Interviewer: The starting design is a nanobody against Fumarase D from Pseudomonadota.

Target: MKFSEQEIKPVWDEVARLIGDSVMQLRHRGEVLSVETLARHLTQRLAESHDIERRILIGAAINMLKDGK

Binder: EVQLVESGGGLVQPGGSLRLSCAASRFSSHNFLLYWVRQAPGKGLEWVSEILVPTDWTKYPDSVKGRFTISRDNAKNTLYLQMNSLRPEDTAVYYCAAKGLVVVGVRKRFPDYRGQGTLVTVSS

A model of the two together, with the target as the first chain:
């Protein structure tokens, strides 16, 4: 069952920012940019986060990258 | 309005094992943090495990790492905590808890849910 774009819009904006931050970090480090390296970087941020809401949002970002949708 | 009900607590000897269960009225596919906290007599709440749905990423504090395992059965809407090598200091009321992610209007919200607890006593 899929949700409309409007139902996920506030989550989408946050997820896009999280993914964008990871892209910029990988580029600054000279690392390869891929779904796998992005997911790995986000997983590291997940492990380092002390904020529960941030962990939930990072999880959403990882899921969107891996699900391809 | 997620309802959480814990079960599986009881009396166990040191070195023993217990598996706690947490029945949920429903789990959402919308990125959910499920976790266990415990409260020992005279102490505050101590977080002891979490699992992030749907990624199944898990985290444990050093006090239980290697002894406790959080898991879930999505088909049964059930969260588990397998507790091995139990010690007297693991004696506590254990609570199943969840933090969700929902959208209300243009804002994201993170509602909290917690069960009523199940008592685990580790004693000879």
């Amino acid at each position: 069952m899929k949700f409309s774009e409007q139902e996920i819009k506030p989550v989408w904006d946050e997820v896009a920012r999280l993914i964008g931050d990871s892209v910029m970090q990988l580029r600054h480090r000279g690392e390869v940019l891929s779904v796998e390296t992005l997911a790995r970087h986000l997983t590291q941020r997940l492990a380092e986060s002390h904020d529960i809401e941030r962990r939930i949002l990072i999880g959403a970002a990882i899921n969107m990258l891996k699900d391809g949708k | 309005e997620v309802q959480l009900v814990e079960s599986g607590g009881g009396l166990v000897q040191p070195g023993g094992s217990l598996r706690l269960s947490c029945a949920a009225s429903r789990f959402s596919s919308h990125n959910f943090l499920l976790y266990w906290v415990r409260q020992a007599p005279g102490k505050g709440l101590e977080w002891v495990s979490e699992i992030l749905v749907p990624t199944d990423w898990t985290k444990y504090p050093d006090s239980v790492k290697g002894r406790f395992t959080i898991s879930r059965d999505n088909a049964k809407n059930t969260l588990y905590l397998q507790m091995n090598s139990l010690r007297p200091e693991d004696t506590a009321v254990y609570y199943c808890a969840a933090k969700g992610l929902v959208v209300v209007g243009v804002r994201k919200r993170f509602p909290d849910y917690r069960g009523q607890g199940t008592l685990v006593t580790v004693s000879s």

How does it sit?

Designer: All structures and outcomes here are computed predictions, not assay results. With sequential rather than antibody numbering, the binder's Leu33, Leu52, Leu101 and Phe110 surround Ile56 on a target helix. The binder's Glu50 forms a salt bridge with target Arg55, while CDR3 reaches another helix, from target Glu7 to Glu14. This design is our first reference.

Interviewer: What does p.Gly105Ile do in CDR3?

Designer: Binder Gly105 has no stable target contact. The replacement is predicted to impair binding, and the mutant has no reliable pose. Contacts don't explain this, though the loop may need glycine's flexibility.

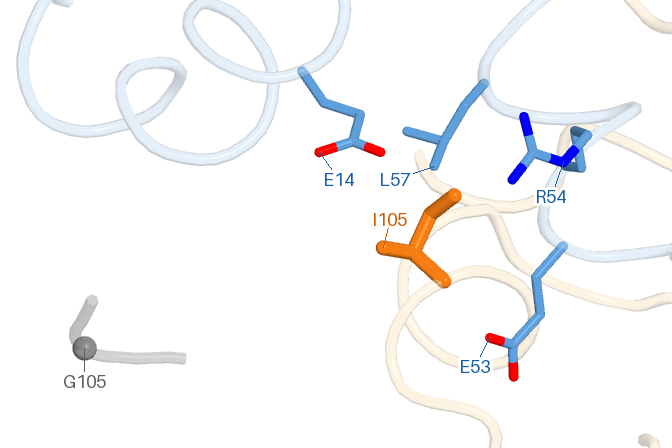
Binder p.Gly105Ile on the reference pose, with the old side chain gray, the new one orange, and target Glu14, Glu53, Arg54 and Leu57 blue. These views use one predicted model apiece and draw its polar contacts as dashes; only those that persist from model to model count as bonds in the text.

Interviewer: And p.Asn31Gly in CDR1?

Designer: Binder Asn31 rests against target Ala60. Predicted affinity falls, and placement becomes uncertain. Removing the side chain probably leaves that spot uncovered.

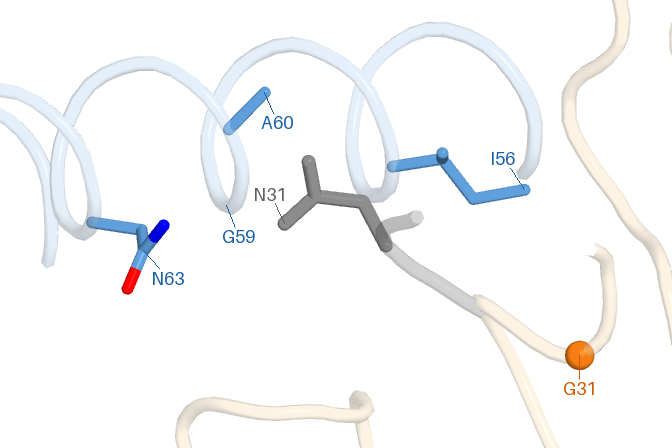
Binder p.Asn31Gly on the reference pose, with target Ala60 and Asn63.

Interviewer: What about p.Leu52Phe/p.Phe110Arg?

Designer: Binder Leu52, in CDR2, touches target Leu46, Arg55 and Ile56; binder Phe110, in CDR3, covers target Glu53, Ile56 and Leu57. The pair is predicted to impair binding, with no dependable pose. Either added bulk or charge against hydrophobic residues could be responsible.

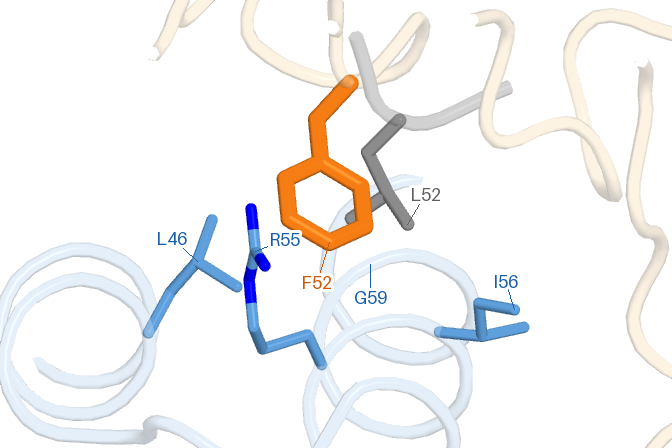
Binder p.Leu52Phe with target Leu46, Arg55, Ile56 and Gly59.

Interviewer: How does p.Leu101Arg/p.Phe110Ser fare?

Designer: Binder Leu101 spans target Val11 and Ile56, sharing the latter with binder Phe110. Predicted affinity falls sharply, and no clear pose emerges. Both replacements put polar groups on a greasy patch, a likely cost that can't be divided between them.

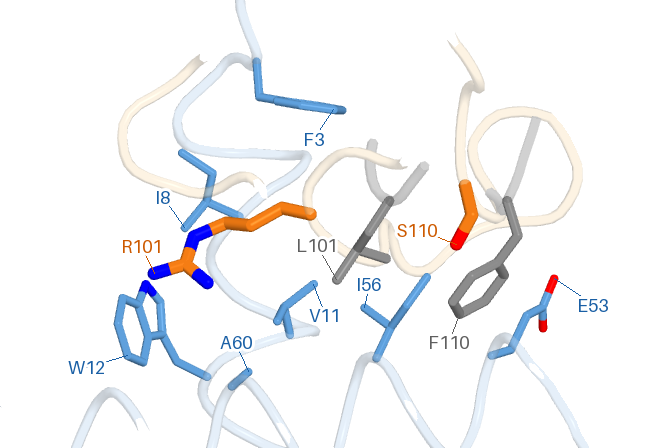
Binder p.Leu101Arg/p.Phe110Ser with target Val11, Glu53 and Ile56.

Interviewer: And p.Lys108Ile?

Designer: Binder Lys108, in CDR3, lies against target Leu57 and forms a salt bridge with Glu14. Predicted affinity rises, and this mutant becomes the reference. Ile108 meets target Pro10 and Val11, while binder Leu101 loses Val11. Nonpolar packing may be worth more here than a salt bridge competing with water.

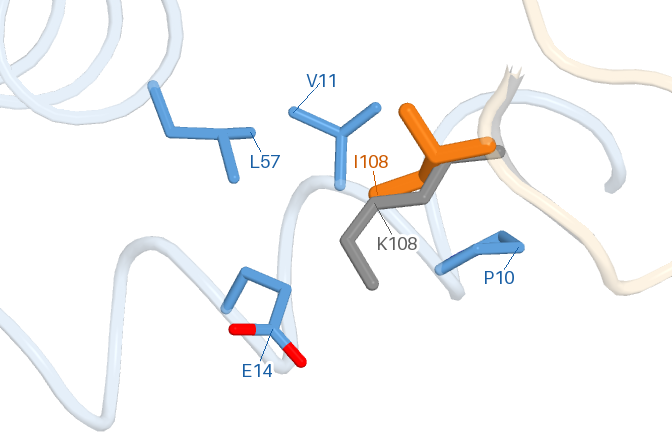
Binder p.Lys108Ile with target Pro10, Val11, Glu14 and Leu57.

Interviewer: What happens with p.Val103Lys/p.Ile108Val?

Designer: Binder Val103 touches target Glu7 and Pro10, and binder Ile108 touches Pro10 and Val11. The pair is predicted to impair binding severely, leaving the pose unresolved. Lysine may suit the proline ring poorly, or the shorter valine may lack reach.

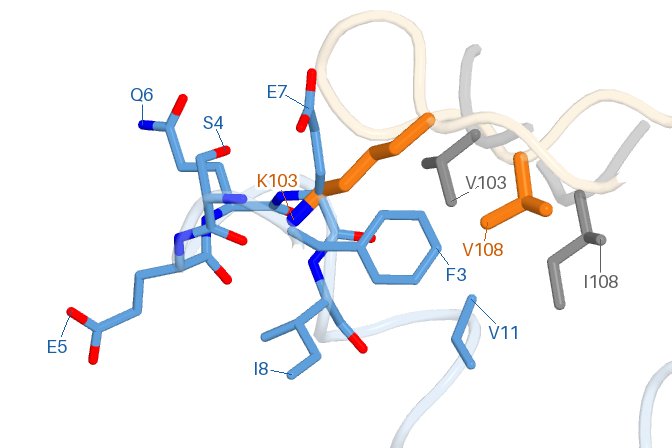
Binder p.Val103Lys/p.Ile108Val on the reference pose, with target Glu7 and Val11.

Interviewer: And p.Leu52Trp/p.Val103Tyr?

Designer: Binder Leu52 now sits among target Leu46, Arg55, Ile56 and Gly59, with binder Val103 on target Glu7 and Pro10. Predicted affinity falls steeply. There is no trustworthy pose, but either large ring might crowd its site.

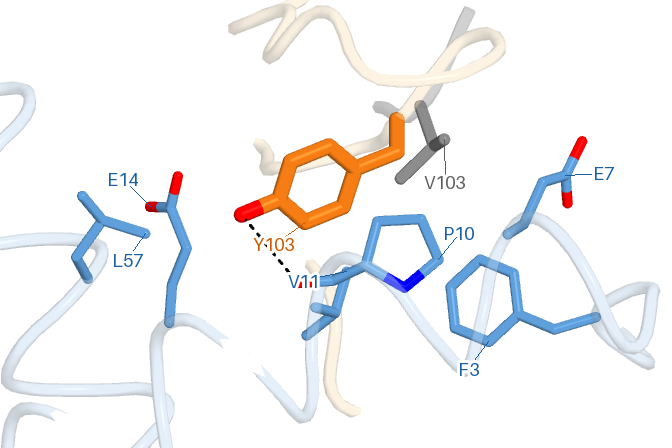
Binder p.Val103Tyr with target Glu7, Pro10 and Val11.

Interviewer: What about p.Asn31Tyr/p.Trp57Asp?

Designer: In this reference, binder Asn31 touches target Met1 and Ala60, and binder Trp57, in CDR2, covers target Leu46, Ala47 and Arg55. Predicted affinity is about unchanged, so the reference stays. Tyr31 meets target Phe3, Ala60, Asn63 and Met64, hydrogen bonding to Asn63. Asp57 keeps target Leu46 and forms a salt bridge with Arg55, which binder Lys59 now also leans on. A gain at one site may offset a loss at the other.

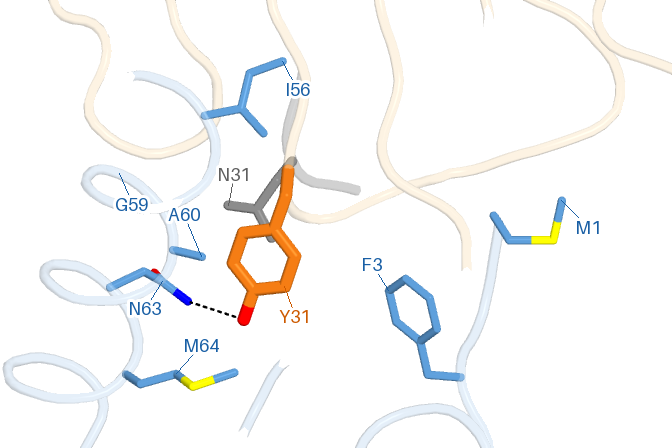
Binder p.Asn31Tyr with target Phe3, Ala60, Asn63 and Met64.

Interviewer: How does p.Phe110His fare?

Designer: Binder Phe110 lies across target Glu53, Ile56 and Leu57. Histidine is predicted to impair binding greatly, with no settled pose. Its smaller, more polar ring probably matches that surface poorly.

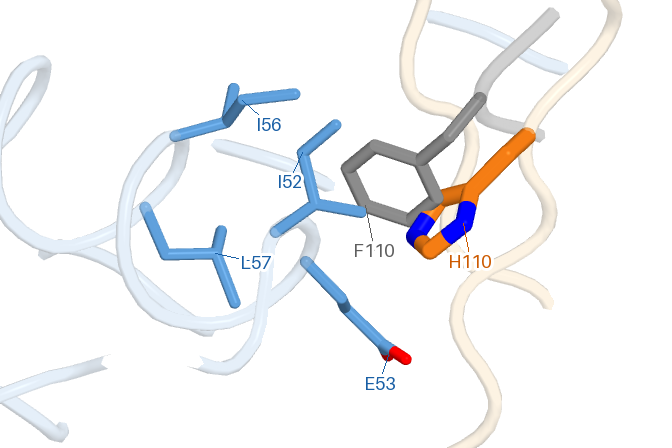
Binder p.Phe110His with target Ile52, Glu53, Ile56 and Leu57.

Interviewer: And p.Phe110Val?

Designer: This replaces the same ring over target Glu53, Ile56 and Leu57. Predicted affinity again falls sharply, and placement is unreliable. Hydrophobicity alone seems insufficient without phenylalanine's size and shape.

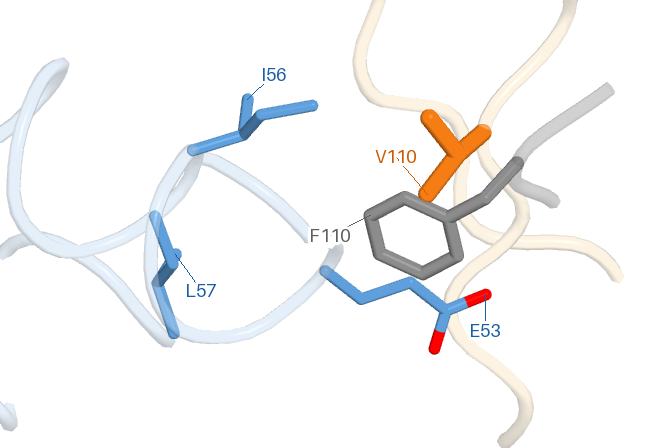
Binder p.Phe110Val with target Glu53, Ile56 and Leu57.

Interviewer: What does p.Asn31Leu do?

Designer: Binder Asn31 contacts target Met1 and Ala60. The replacement is predicted to impair binding. Leu31 finds no lasting partner, and binder Trp57 loses target Arg55. A greasier side chain apparently offers little unless it settles against the target.

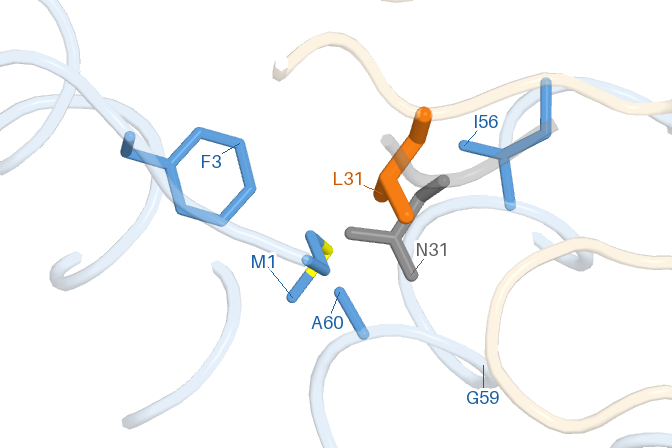
Binder p.Asn31Leu with target Met1, Phe3 and Ala60.

Interviewer: And p.Leu33Trp/p.Phe110Leu?

Designer: Binder Leu33, in CDR1, touches target Ile52 and Ile56, while binder Phe110 covers target Glu53, Ile56 and Leu57. Predicted affinity falls a long way, without a clear pose. Tryptophan may overfill one site, or leucine underfill the other.

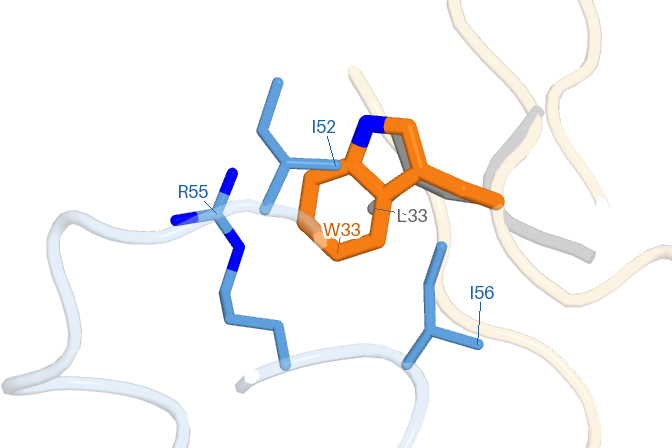
Binder p.Leu33Trp on the reference pose, with target Ile52, Arg55 and Ile56.

Interviewer: What about p.Leu52Gln?

Designer: Binder Leu52 nestles among target Leu46, Arg55, Ile56 and Gly59. Glutamine is predicted to impair binding. It only grazes those residues, although binder Ile108 gains target Glu14. The polar amide probably packs less well than leucine's branched end.

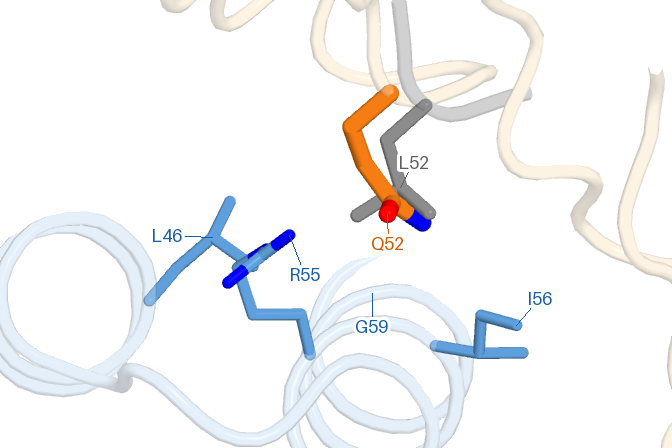
Binder p.Leu52Gln with target Leu46, Arg55, Ile56 and Gly59.

Interviewer: And p.Thr55Ile?

Designer: Binder Thr55, in CDR2, touches target Gly59 and Ile62. The replacement is predicted to improve binding and joins the reference. Ile55 lies against target Ile62 and Asn63; binder His30 gains target Phe3, and binder Leu33 loses target Ile52. Isoleucine keeps threonine's branching without the hydroxyl, which plausibly suits target Ile62.

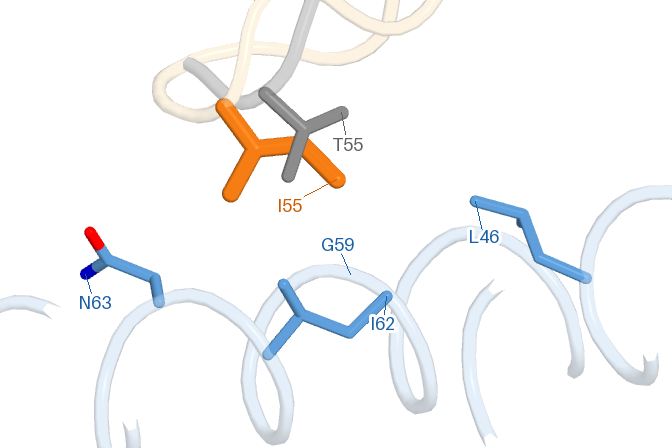
Binder p.Thr55Ile with target Gly59, Ile62 and Asn63.

Interviewer: How does p.Asn31Trp/p.Val106Gly fare?

Designer: Binder Asn31 now touches just target Ala60, and binder Val106, in CDR3, brushes target Pro10. Predicted affinity rises, and both replacements enter the reference. Trp31 spreads over target Phe3, Val11, Ala60, Asn63 and Met64, hydrogen bonding to Asn63, while Gly106 still only skims Pro10. Binder His30 also gains a hydrogen bond to target Asn63, and binder Leu101 reaches target Leu57. The broad indole ring offers a plausible explanation, but no mutant separates the replacements.

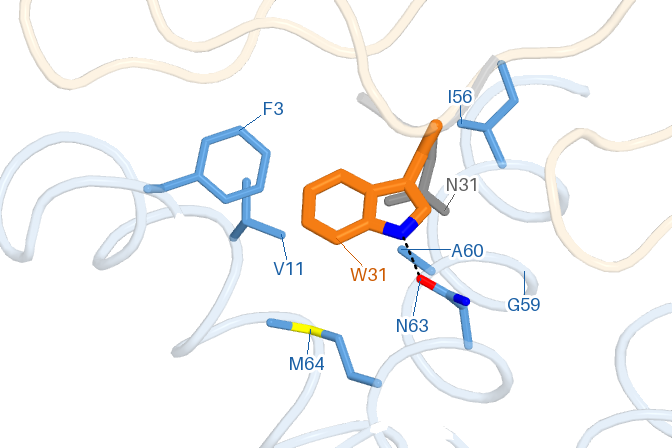
Binder p.Asn31Trp with target Phe3, Val11, Ala60, Asn63 and Met64.

Interviewer: What happens with p.Leu101Gly?

Designer: Binder Leu101 links target Val11, Ile56 and Leu57. Glycine is predicted to impair binding severely, and the pose is uncertain. It probably leaves a cavity between the helices and may loosen CDR3.

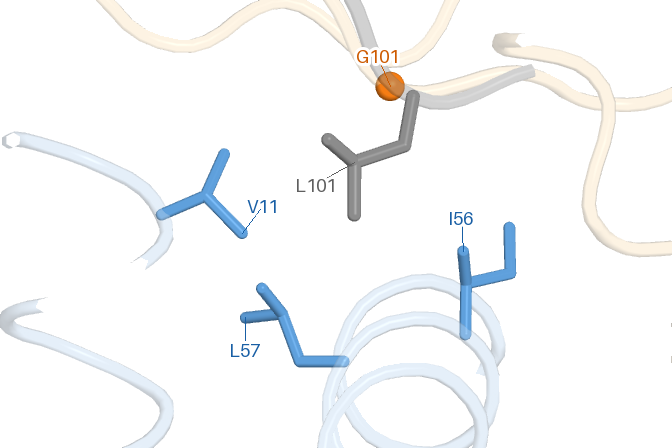
Binder p.Leu101Gly on the reference pose, with target Val11, Ile56 and Leu57.

Interviewer: And p.Ile55Val/p.Phe110Tyr?

Designer: Binder Ile55 contacts target Ile62 and Asn63, and binder Phe110 contacts target Glu53, Ile56 and Leu57. Predicted affinity falls. Val55 keeps the same partners, but Tyr110 loses target Leu57, and binder Trp57 loses target Arg55. The hydroxyl may shift the ring, though the smaller valine could also contribute.

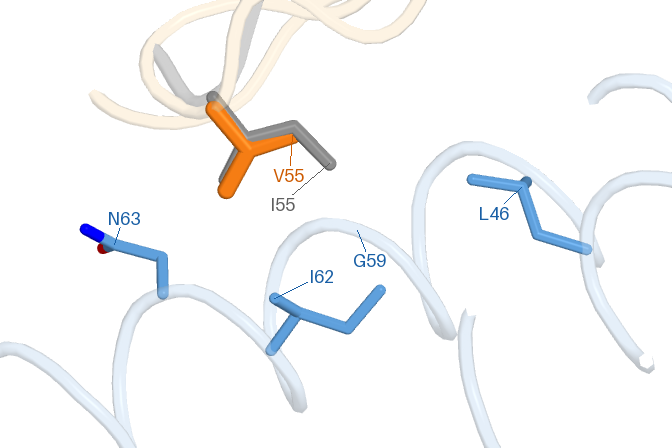
Binder p.Ile55Val with target Gly59, Ile62 and Asn63.

Interviewer: What about p.Leu33Arg?

Designer: Binder Leu33 rests on target Ile56. Predicted affinity falls steeply, with no dependable pose. Arginine likely brings unwelcome bulk and charge into the hydrophobic centre.

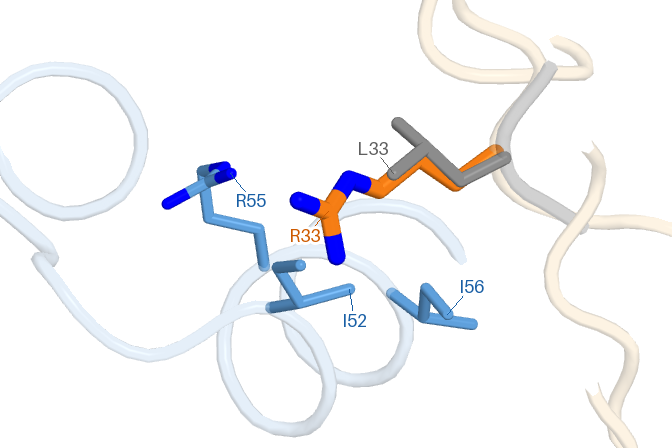
Binder p.Leu33Arg on the reference pose, with target Ile52, Arg55 and Ile56.

Interviewer: Which design comes out best?

Designer: The one carrying p.Asn31Trp/p.Thr55Ile/p.Val106Gly/p.Lys108Ile. Its interface is modelled with confidence, and its predicted binding is far better than the starting design's.

Sequence: EVQLVESGGGLVQPGGSLRLSCAASRFSSHWFLLYWVRQAPGKGLEWVSEILVPIDWTKYPDSVKGRFTISRDNAKNTLYLQMNSLRPEDTAVYYCAAKGLVVVGGRIRFPDYRGQGTLVTVSS

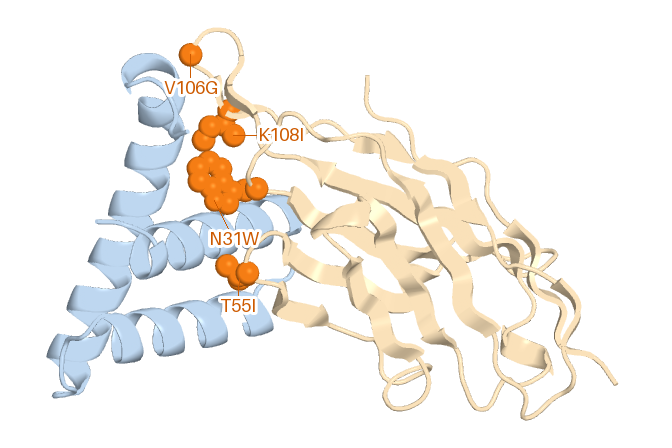
The final complex, target pale blue and binder pale orange, with side chains that differ from the start as orange spheres.

Interviewer: What does this target want from a binder?

Designer: The predictions favor a closely fitted hydrophobic core around target Ile56, built from binder Leu33, Leu52, Leu101 and Phe110. Single replacements support the last three, and Leu33 is preferred over arginine. Beside this core, binder Glu50 and Trp57 engage target Arg55, and binder Val103 covers target Pro10, although no mutant isolates their contributions.

At the edges, the predictions favor isoleucine at binder position 108, against target Pro10 and Val11, and at binder position 55, against target Ile62. Tryptophan at binder position 31 covers target Phe3 and Met64 and hydrogen bonds to Asn63, with its predicted benefit seen only alongside binder Gly106. They argue against adding charge or polarity to the core, shrinking or enlarging its side chains, putting glycine or leucine at binder position 31, and exchanging binder Gly105 for isoleucine.